Swapping side chains on a minibinder against mitochondrial elongation factor Ts

A leucine on one of the target's strands sat in the middle of this site, with more strands to one side and a helix to the other. The target was mitochondrial elongation factor Ts from Hemiselmis, possibly just one domain of it, and the binder had 66 residues. All structures and binding effects here came from computation, and none was measured.

Target: MHTGMGEGLGKVGVLVGLESETKDTDGLAQLGYSLAMHVAAAKPLYCNVADIPQEDEDREKNVFVQQAQESGKSKEIAEKMTAGRIKKWHEDVVLHEQVYLIGGDGKAKVAKVLEEASASLGSKVTLTGFARIKCGETNDEPKKED

Starting binder: SYYLNLLFIFEDSPGFFKMFEMKISKEQVAKLKDIVATVKQNKDGSVTVILEIDDEKREFTFPPPQ

The predicted pose of the binder on its target:
């Protein structure tokens, strides 16, 4: 007896918002599909760098500054190390800064892909937001206000 | 025009995709980061998604991916 447990259908749901005046709605839909696949795989936390709450950025910066101080590096080197780590962190968690996973040469960021798609579709395409939802997962409850 | 792209990925199939144009105000566009989505998997394997933006609800039901 080994089965029985639905391996959950519905693993991940993704919403991606695009704004454009293009008349090529088929091309826009193909782009939206690819961006949604990217979001599902890359799991961004923020849409743009400007969307990062200051407290989140400060927390990450404090970690990197502490690590640099523990290494005994000069102030100038520590500042360069911290700036580089922040940039890498943005590339890990900010959608527009992530390397696009769904095609291309493995180097282009999502922001560049949108720029190229804007040219291809004949109108500016803006990625305005996203949501990533694990489907079928629960550990009890939606939060209710009591 | 604003378009919302909805993708659901299942373990052994490509899932469901839908793009639809939304009639929304400039104020609602600013709130799209806060879209509330409710996802329900029905007994027959279909998936129902309810999207809420302010007071507007849109409901979609997708057949099983198989």
């Amino acid at each position: 007896m080994h089965t029985g447990m639905g391996e959950g259908l519905g693993k991940v749901g993704v919403l991606v918002g695009l704004e454009s005046e293009t008349k090529d709605t088929d091309g826009l839909a193909q782009l939206g599909y690819s961006l949604a696949m990217h979001v599902a795989a890359a799991k961004p936390l923020y849409c743009n760098v400007a969307d990062i709450p200051q407290e989140d950025e400060d927390r990450e910066k404090n970690v990197f500054v502490q690590q640099a101080q523990e290494s005994g590096k000069s102030k100038e080197i520590a500042e360069k190390m911290t700036a580089g780590r922040i940039k890498k962190w943005h590339e890990d968690v900010v959608l527009h800064e992530q390397v696009y996973l769904i095609g291309g040469d493995g180097k282009a960021k999502v922001a560049k892909v949108l720029e190229e798609a804007s040219a291809s579709l004949g109108s500016k395409v803006t990625l305005t937001g996203f949501a990533r939802i694990k489907c079928g997962e629960t550990n009890d409850e939606p939060k209710k206000e009591d | 025009s604003y378009y919302l792209n909805l993708l659901f990925i299942f373990e052994d199939s490509p899932g469901f995709f839908k793009m639809f144009e939304m009639k929304i105000s400039k104020e609602q566009v600013a709130k799209l980061k806060d879209i509330v989505a409710t996802v329900k998997q029905n007994k027959d394997g279909s998936v129902t998604v309810i999207l809420e933006i302010d007071d507007e609800k849109r409901e979609f039901t997708f057949p099983p991916p198989q």

That leucine was target L15, touched by binder L4, L6 and L51. The binder's first strand paired backbone to backbone with the target between K11 and S20. Every swap below was in the binder, and each mutant was compared with the baseline, the best design up to that point.

The predicted outcome of P14E/I24L/V39A was a loss of binding. V39 had rested against target C135, P14 had only grazed target Y33, and I24 had no lasting contact. Alanine may have been too short to reach the cysteine, but the mutant could not be placed reliably and no swap could be singled out.

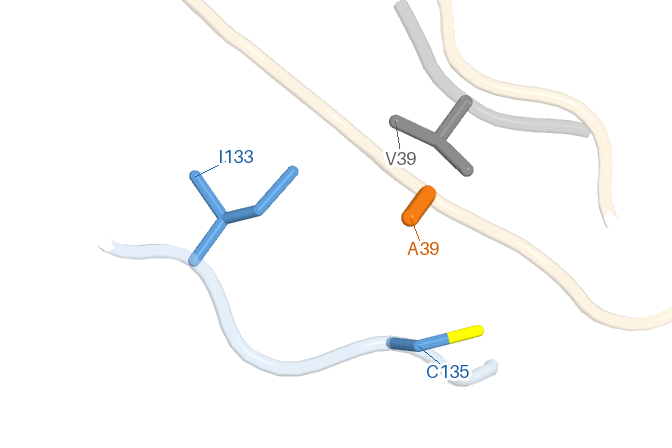
V39A near target I133 and C135, with the old side chain gray, the new one orange and target residues blue. The close-ups each come from a single predicted structure, whose polar contacts are dashed; the text follows the consensus of the predictions, so the two can differ.

The S1G/A37V mutant was expected to be much less able to bind. S1 had hydrogen bonded with target S20 and E21, and A37 had touched target I133. Glycine could have frayed the strand end, or valine crowded the isoleucine, though no dependable structure emerged to check either idea.

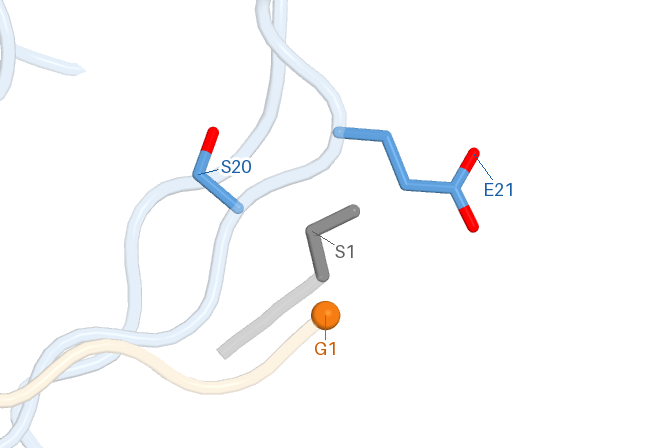
S1G beside target S20 and E21.

Y3W/L4Y/F17I left the modelled hold on the target far looser. Y3 had lain against target L28, L4 against L15, and F17 along the helix at A29, G32 and Y33. The new pose was uncertain, but two larger rings on the pairing strand and a lost ring over the helix plausibly spoiled the fit.

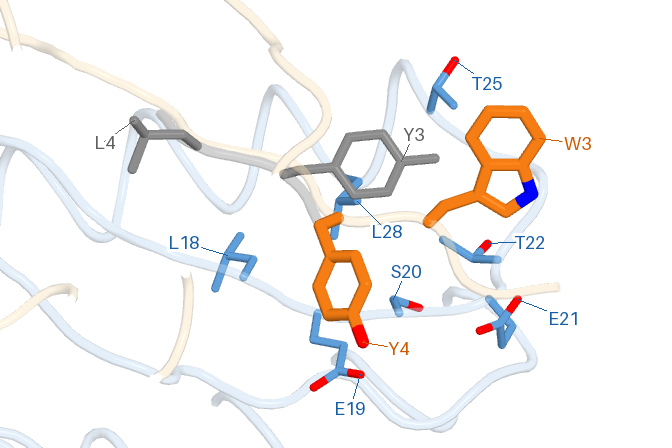
Y3W and L4Y laid onto the earlier pose, near target L18, S20, T25 and L28.

For L7A/E11Q, the computation gave weaker binding. L7 had nestled among target Y33, A36 and M37, while E11 had formed a salt bridge with target K11. Alanine offers less hydrophobic surface and glutamine has no charge, so either could have mattered. The mutant's placement was unresolved.

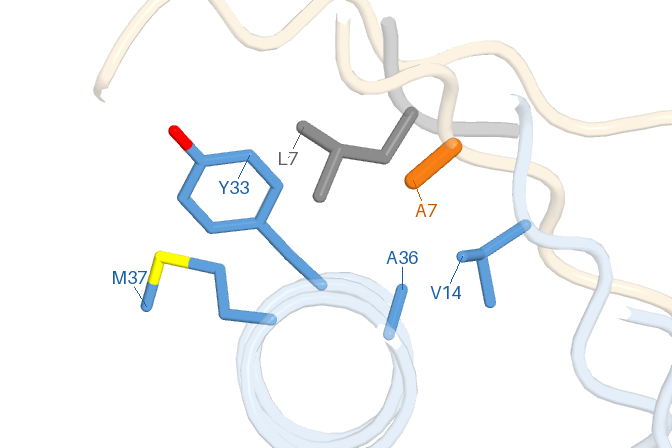
L7A with target V14, Y33, A36 and M37.

The L4H/Q41R mutant was predicted to lose affinity and had no clear docked position. L4 had touched target L15, and Q41 target L9. Histidine is a more polar partner for a leucine, and arginine may have brought positive charge too near target K11.

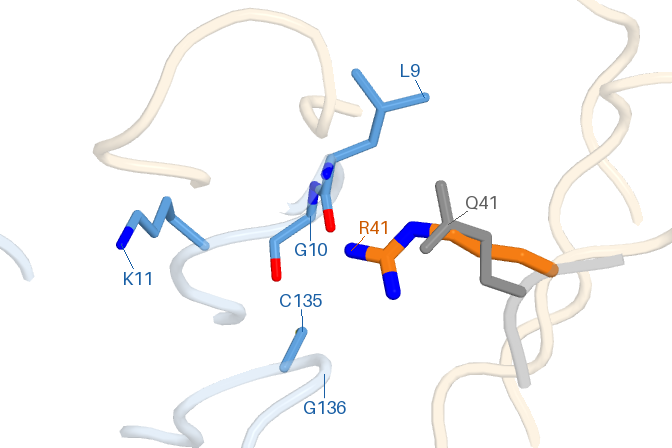
Q41R laid onto the earlier pose, near target L9, K11 and C135.

The computed outcome of Y2L/E11K/F17L was a drop in binding, with the pose in doubt. Y2 had covered target G17, L18, E19 and T128 and hydrogen bonded to T128, which a leucine side chain cannot do. The other swaps turned the salt bridge with target K11 into a pair of like charges and took a ring off the helix.

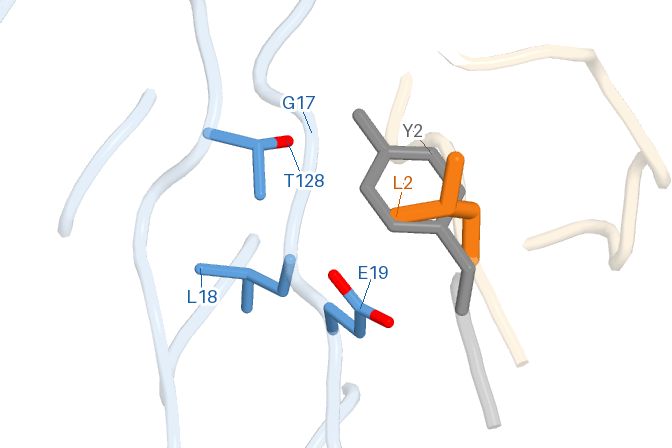
Y2L with target G17, L18, E19 and T128.

Y2N was thought to leave the binder less able to bind. No trustworthy pose came out, but this swap stood alone. Asparagine can hydrogen bond, so the tyrosine's reach and broad ring probably counted for more than polarity by itself.

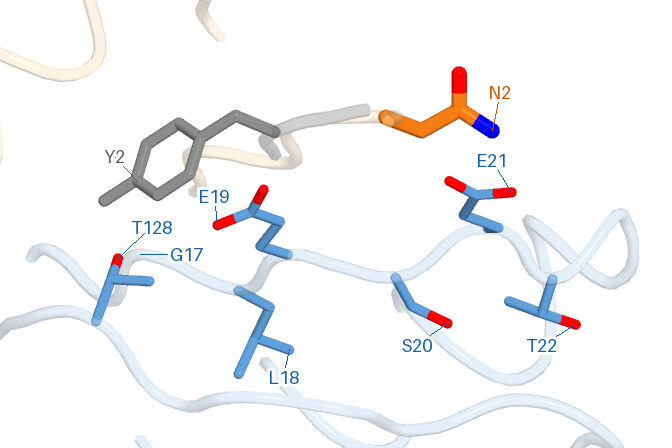
Y2N near target G17, L18, E19 and T128.

K33M loosened the predicted hold. Binder K33 sat in a loop with no persistent target contact, and the methionine version could not be positioned with confidence. The contacts did not explain the loss.

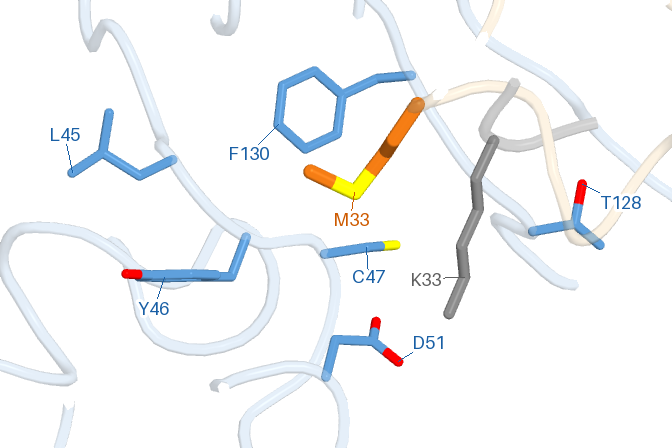
K33M with target L45, Y46, C47 and F130.

For K33G, the computation gave much tighter binding, and it became the baseline. Glycine made no lasting contact either, but the binder shifted. F60 gained target I133 and F62 gained L15, while V39 left C135 and L51 left L15. Glycine permits backbone angles that lysine and methionine disfavor, which may have let the loop relax and the phenylalanines settle onto the target.

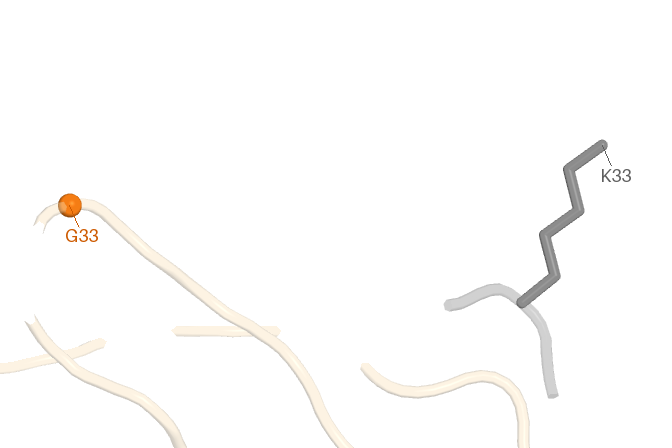
K33G with the old binder laid onto the new pose and no target residue close enough to draw.

The N5F/F10Y mutant was expected to gain affinity, and both swaps were carried forward. N5 had touched target V16 and G32. Phenylalanine gave up an extra hydrogen bond to the V16 backbone but kept the strand pairing and also reached target L18, L28 and A29. That hydrophobic hollow between strand and helix looked the likelier source of the gain, since position 10 touched target K11 with either ring, though neither swap was tried alone. Elsewhere, binder I53 met target C135 and D54 formed a salt bridge with K11, while F17 lost A29 and M19 lost T25.

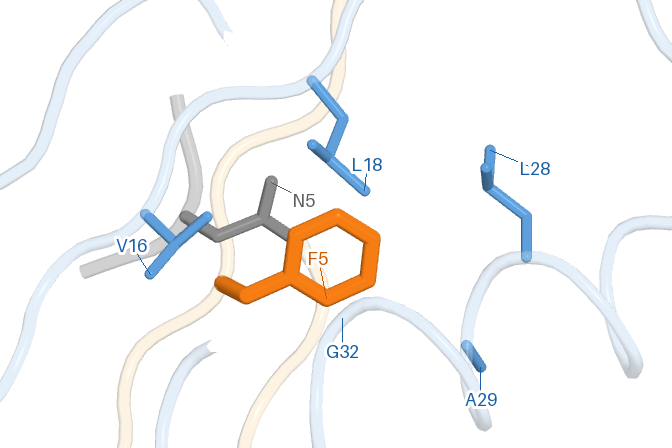
N5F among target V16, L18, L28, A29 and G32.

The predicted outcome of Y10F/A30V/V49A was a gain in binding, making it the baseline. The restored F10 only brushed target L9, G10 and K11, and position 30 had no stable contact before or after. Shrinking V49 nearly removed its contact with target L15, but binder L51 returned to that leucine, perhaps using the freed room. Y2 slipped off target L18 and E19. These changes did not clearly account for the gain.

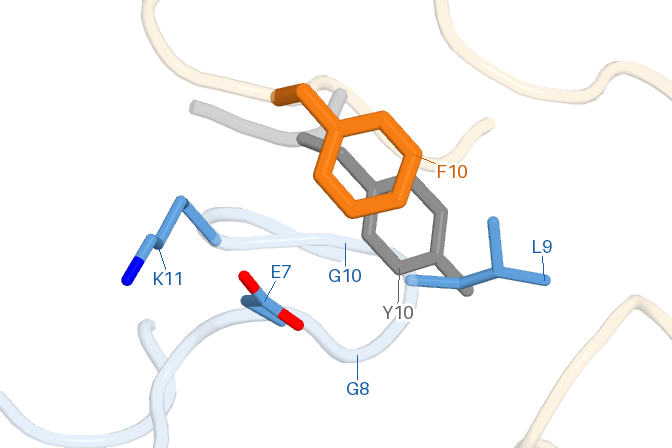
Y10F beside target L9, G10 and K11.

The L6R/I9D/I35Q mutant was thought to be far less able to bind, and its pose was unreliable. L6 had touched target L15, and I9 had paired with V12 and leaned on M37. Charges would be costly against those greasy partners. I35 had no regular target contact, so I35Q may have acted through the fold, if at all.

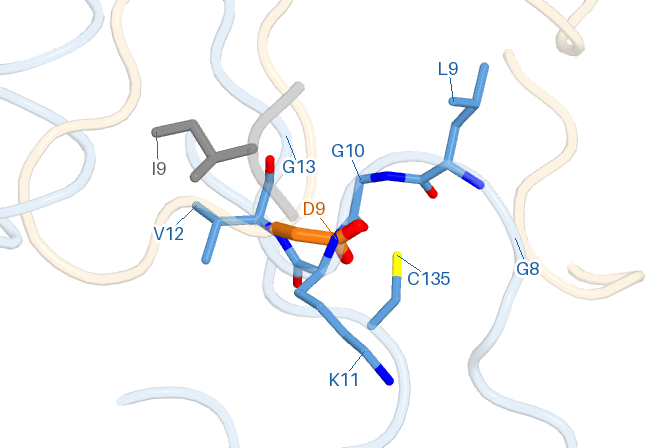
I9D laid onto the earlier pose, near target K11, V12 and G13.

L6I/L7I/R58S left the modelled hold much looser, with no settled structure. Isoleucine branches closer to the backbone than leucine and may have fitted poorly against target L15 at position 6, or Y33, A36 and M37 at position 7. Serine also removed the long side chain that had lain on target I133.

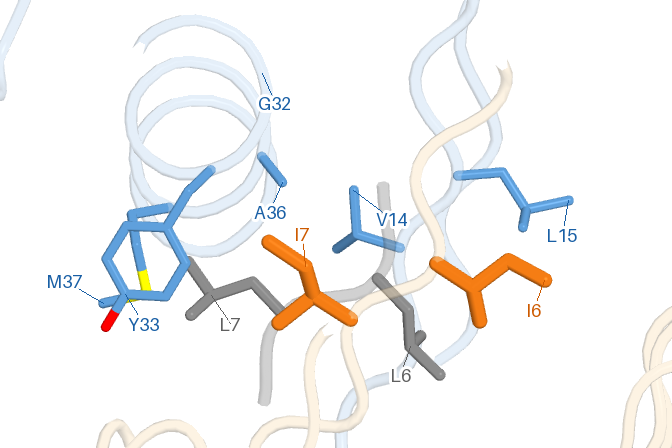
L6I and L7I with target L15, Y33, A36 and M37.

For Y3E/I35T/R58K, the computation gave far weaker binding and no convincing pose. Glutamate replaced the ring on target L28 with a charge, and lysine changed the side chain on I133. As with tryptophan earlier, the replacement for Y3 had company, so its share was unknown. I35 again had no target contact to lose.

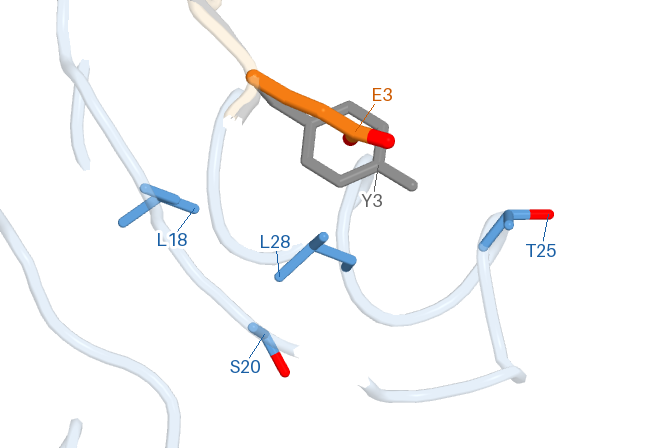
Y3E near target L18, S20, T25 and L28.

The Y2K mutant was predicted to lose a great deal of affinity. Tyrosine had rested on target T128 and hydrogen bonded to it, whereas lysine only skimmed L18 and E19. Binder L4 and L6 also came off target L15, and F17 off G32, suggesting that the tyrosine helped seat the whole strand.

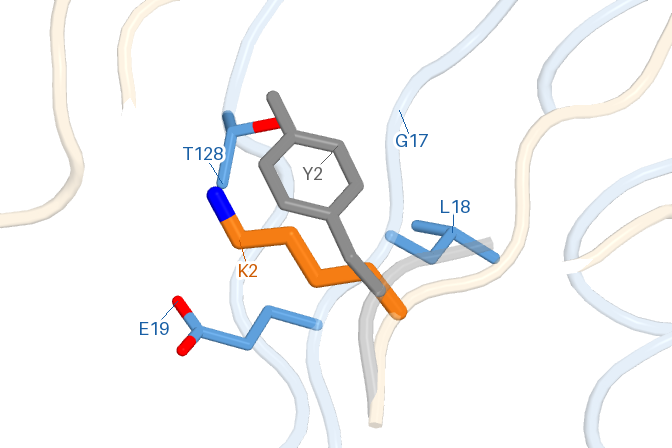
Y2K with target G17, L18, E19 and T128.

The computed outcome of P14E/G15R/L51I was a gain in binding, and all three swaps joined the baseline. Binder G15 had made no sustained contact, but arginine was long enough to lie on target M37 and hydrogen bond to Y33. I51 kept target L15 and added I133. Either could explain the gain. E14 had no steady contact, and its presence in both a losing and a winning mutant left its role open.

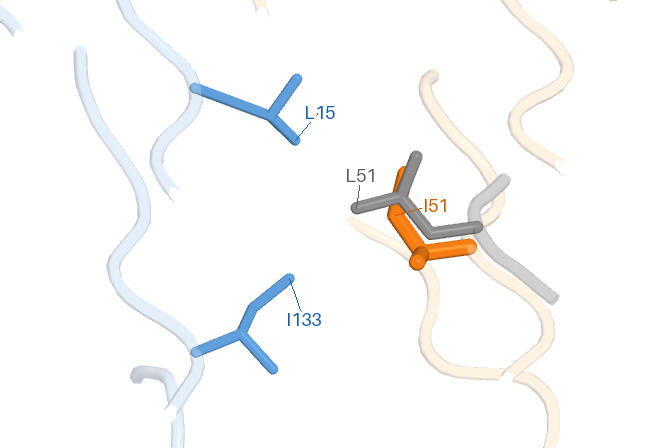
L51I against target L15 and I133.

The Y2H/F62Y mutant was expected to be much less able to bind. Histidine kept the hydrogen bond to target T128 and also touched L18 and E19. F62 had contacted target L15, G129 and F130, but tyrosine sat on T128 and G129 instead, and binder P65 lost target E19. The added hydroxyl may have pushed the ring off its hydrophobic patch, though Y2H could also have contributed.

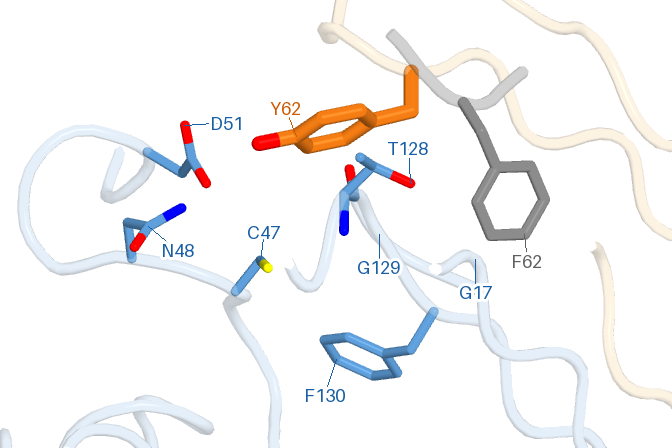
F62Y near target T128, G129 and F130.

The best design overall was the baseline set by P14E/G15R/L51I. It carried N5F/P14E/G15R/A30V/K33G/V49A/L51I relative to the start and was predicted to bind far better, with a confidently modelled interface.

Final binder: SYYLFLLFIFEDSERFFKMFEMKISKEQVVKLGDIVATVKQNKDGSVTAIIEIDDEKREFTFPPPQ

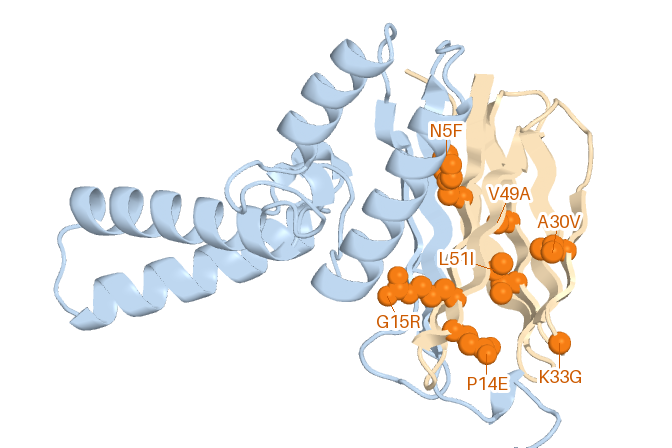
The final complex, with the target pale blue, the binder pale orange and side chains that differ from the start as orange spheres.

The predictions favored a binder whose first strand paired with the target from G10 to S20, with hydrophobic side chains on both faces. Toward the helix, that meant rings at binder 3, 5 and 17, leucine at 7 and isoleucine at 9, with R15 reaching target Y33 and M37. On the other face, binder L4, L6, I51, F60 and F62 gathered around target L15, and R58 joined I51 and F60 on I133. The clearest single-swap evidence was for tyrosine at binder 2, against target T128, and glycine at loop position 33.

The predictions disfavored replacing Y2. They also went against mutants that put charges on the hydrophobic strand positions, reshaped L4, L6 or L7, shortened R58 or added a hydroxyl to F62, although those swaps were only ever judged in combination.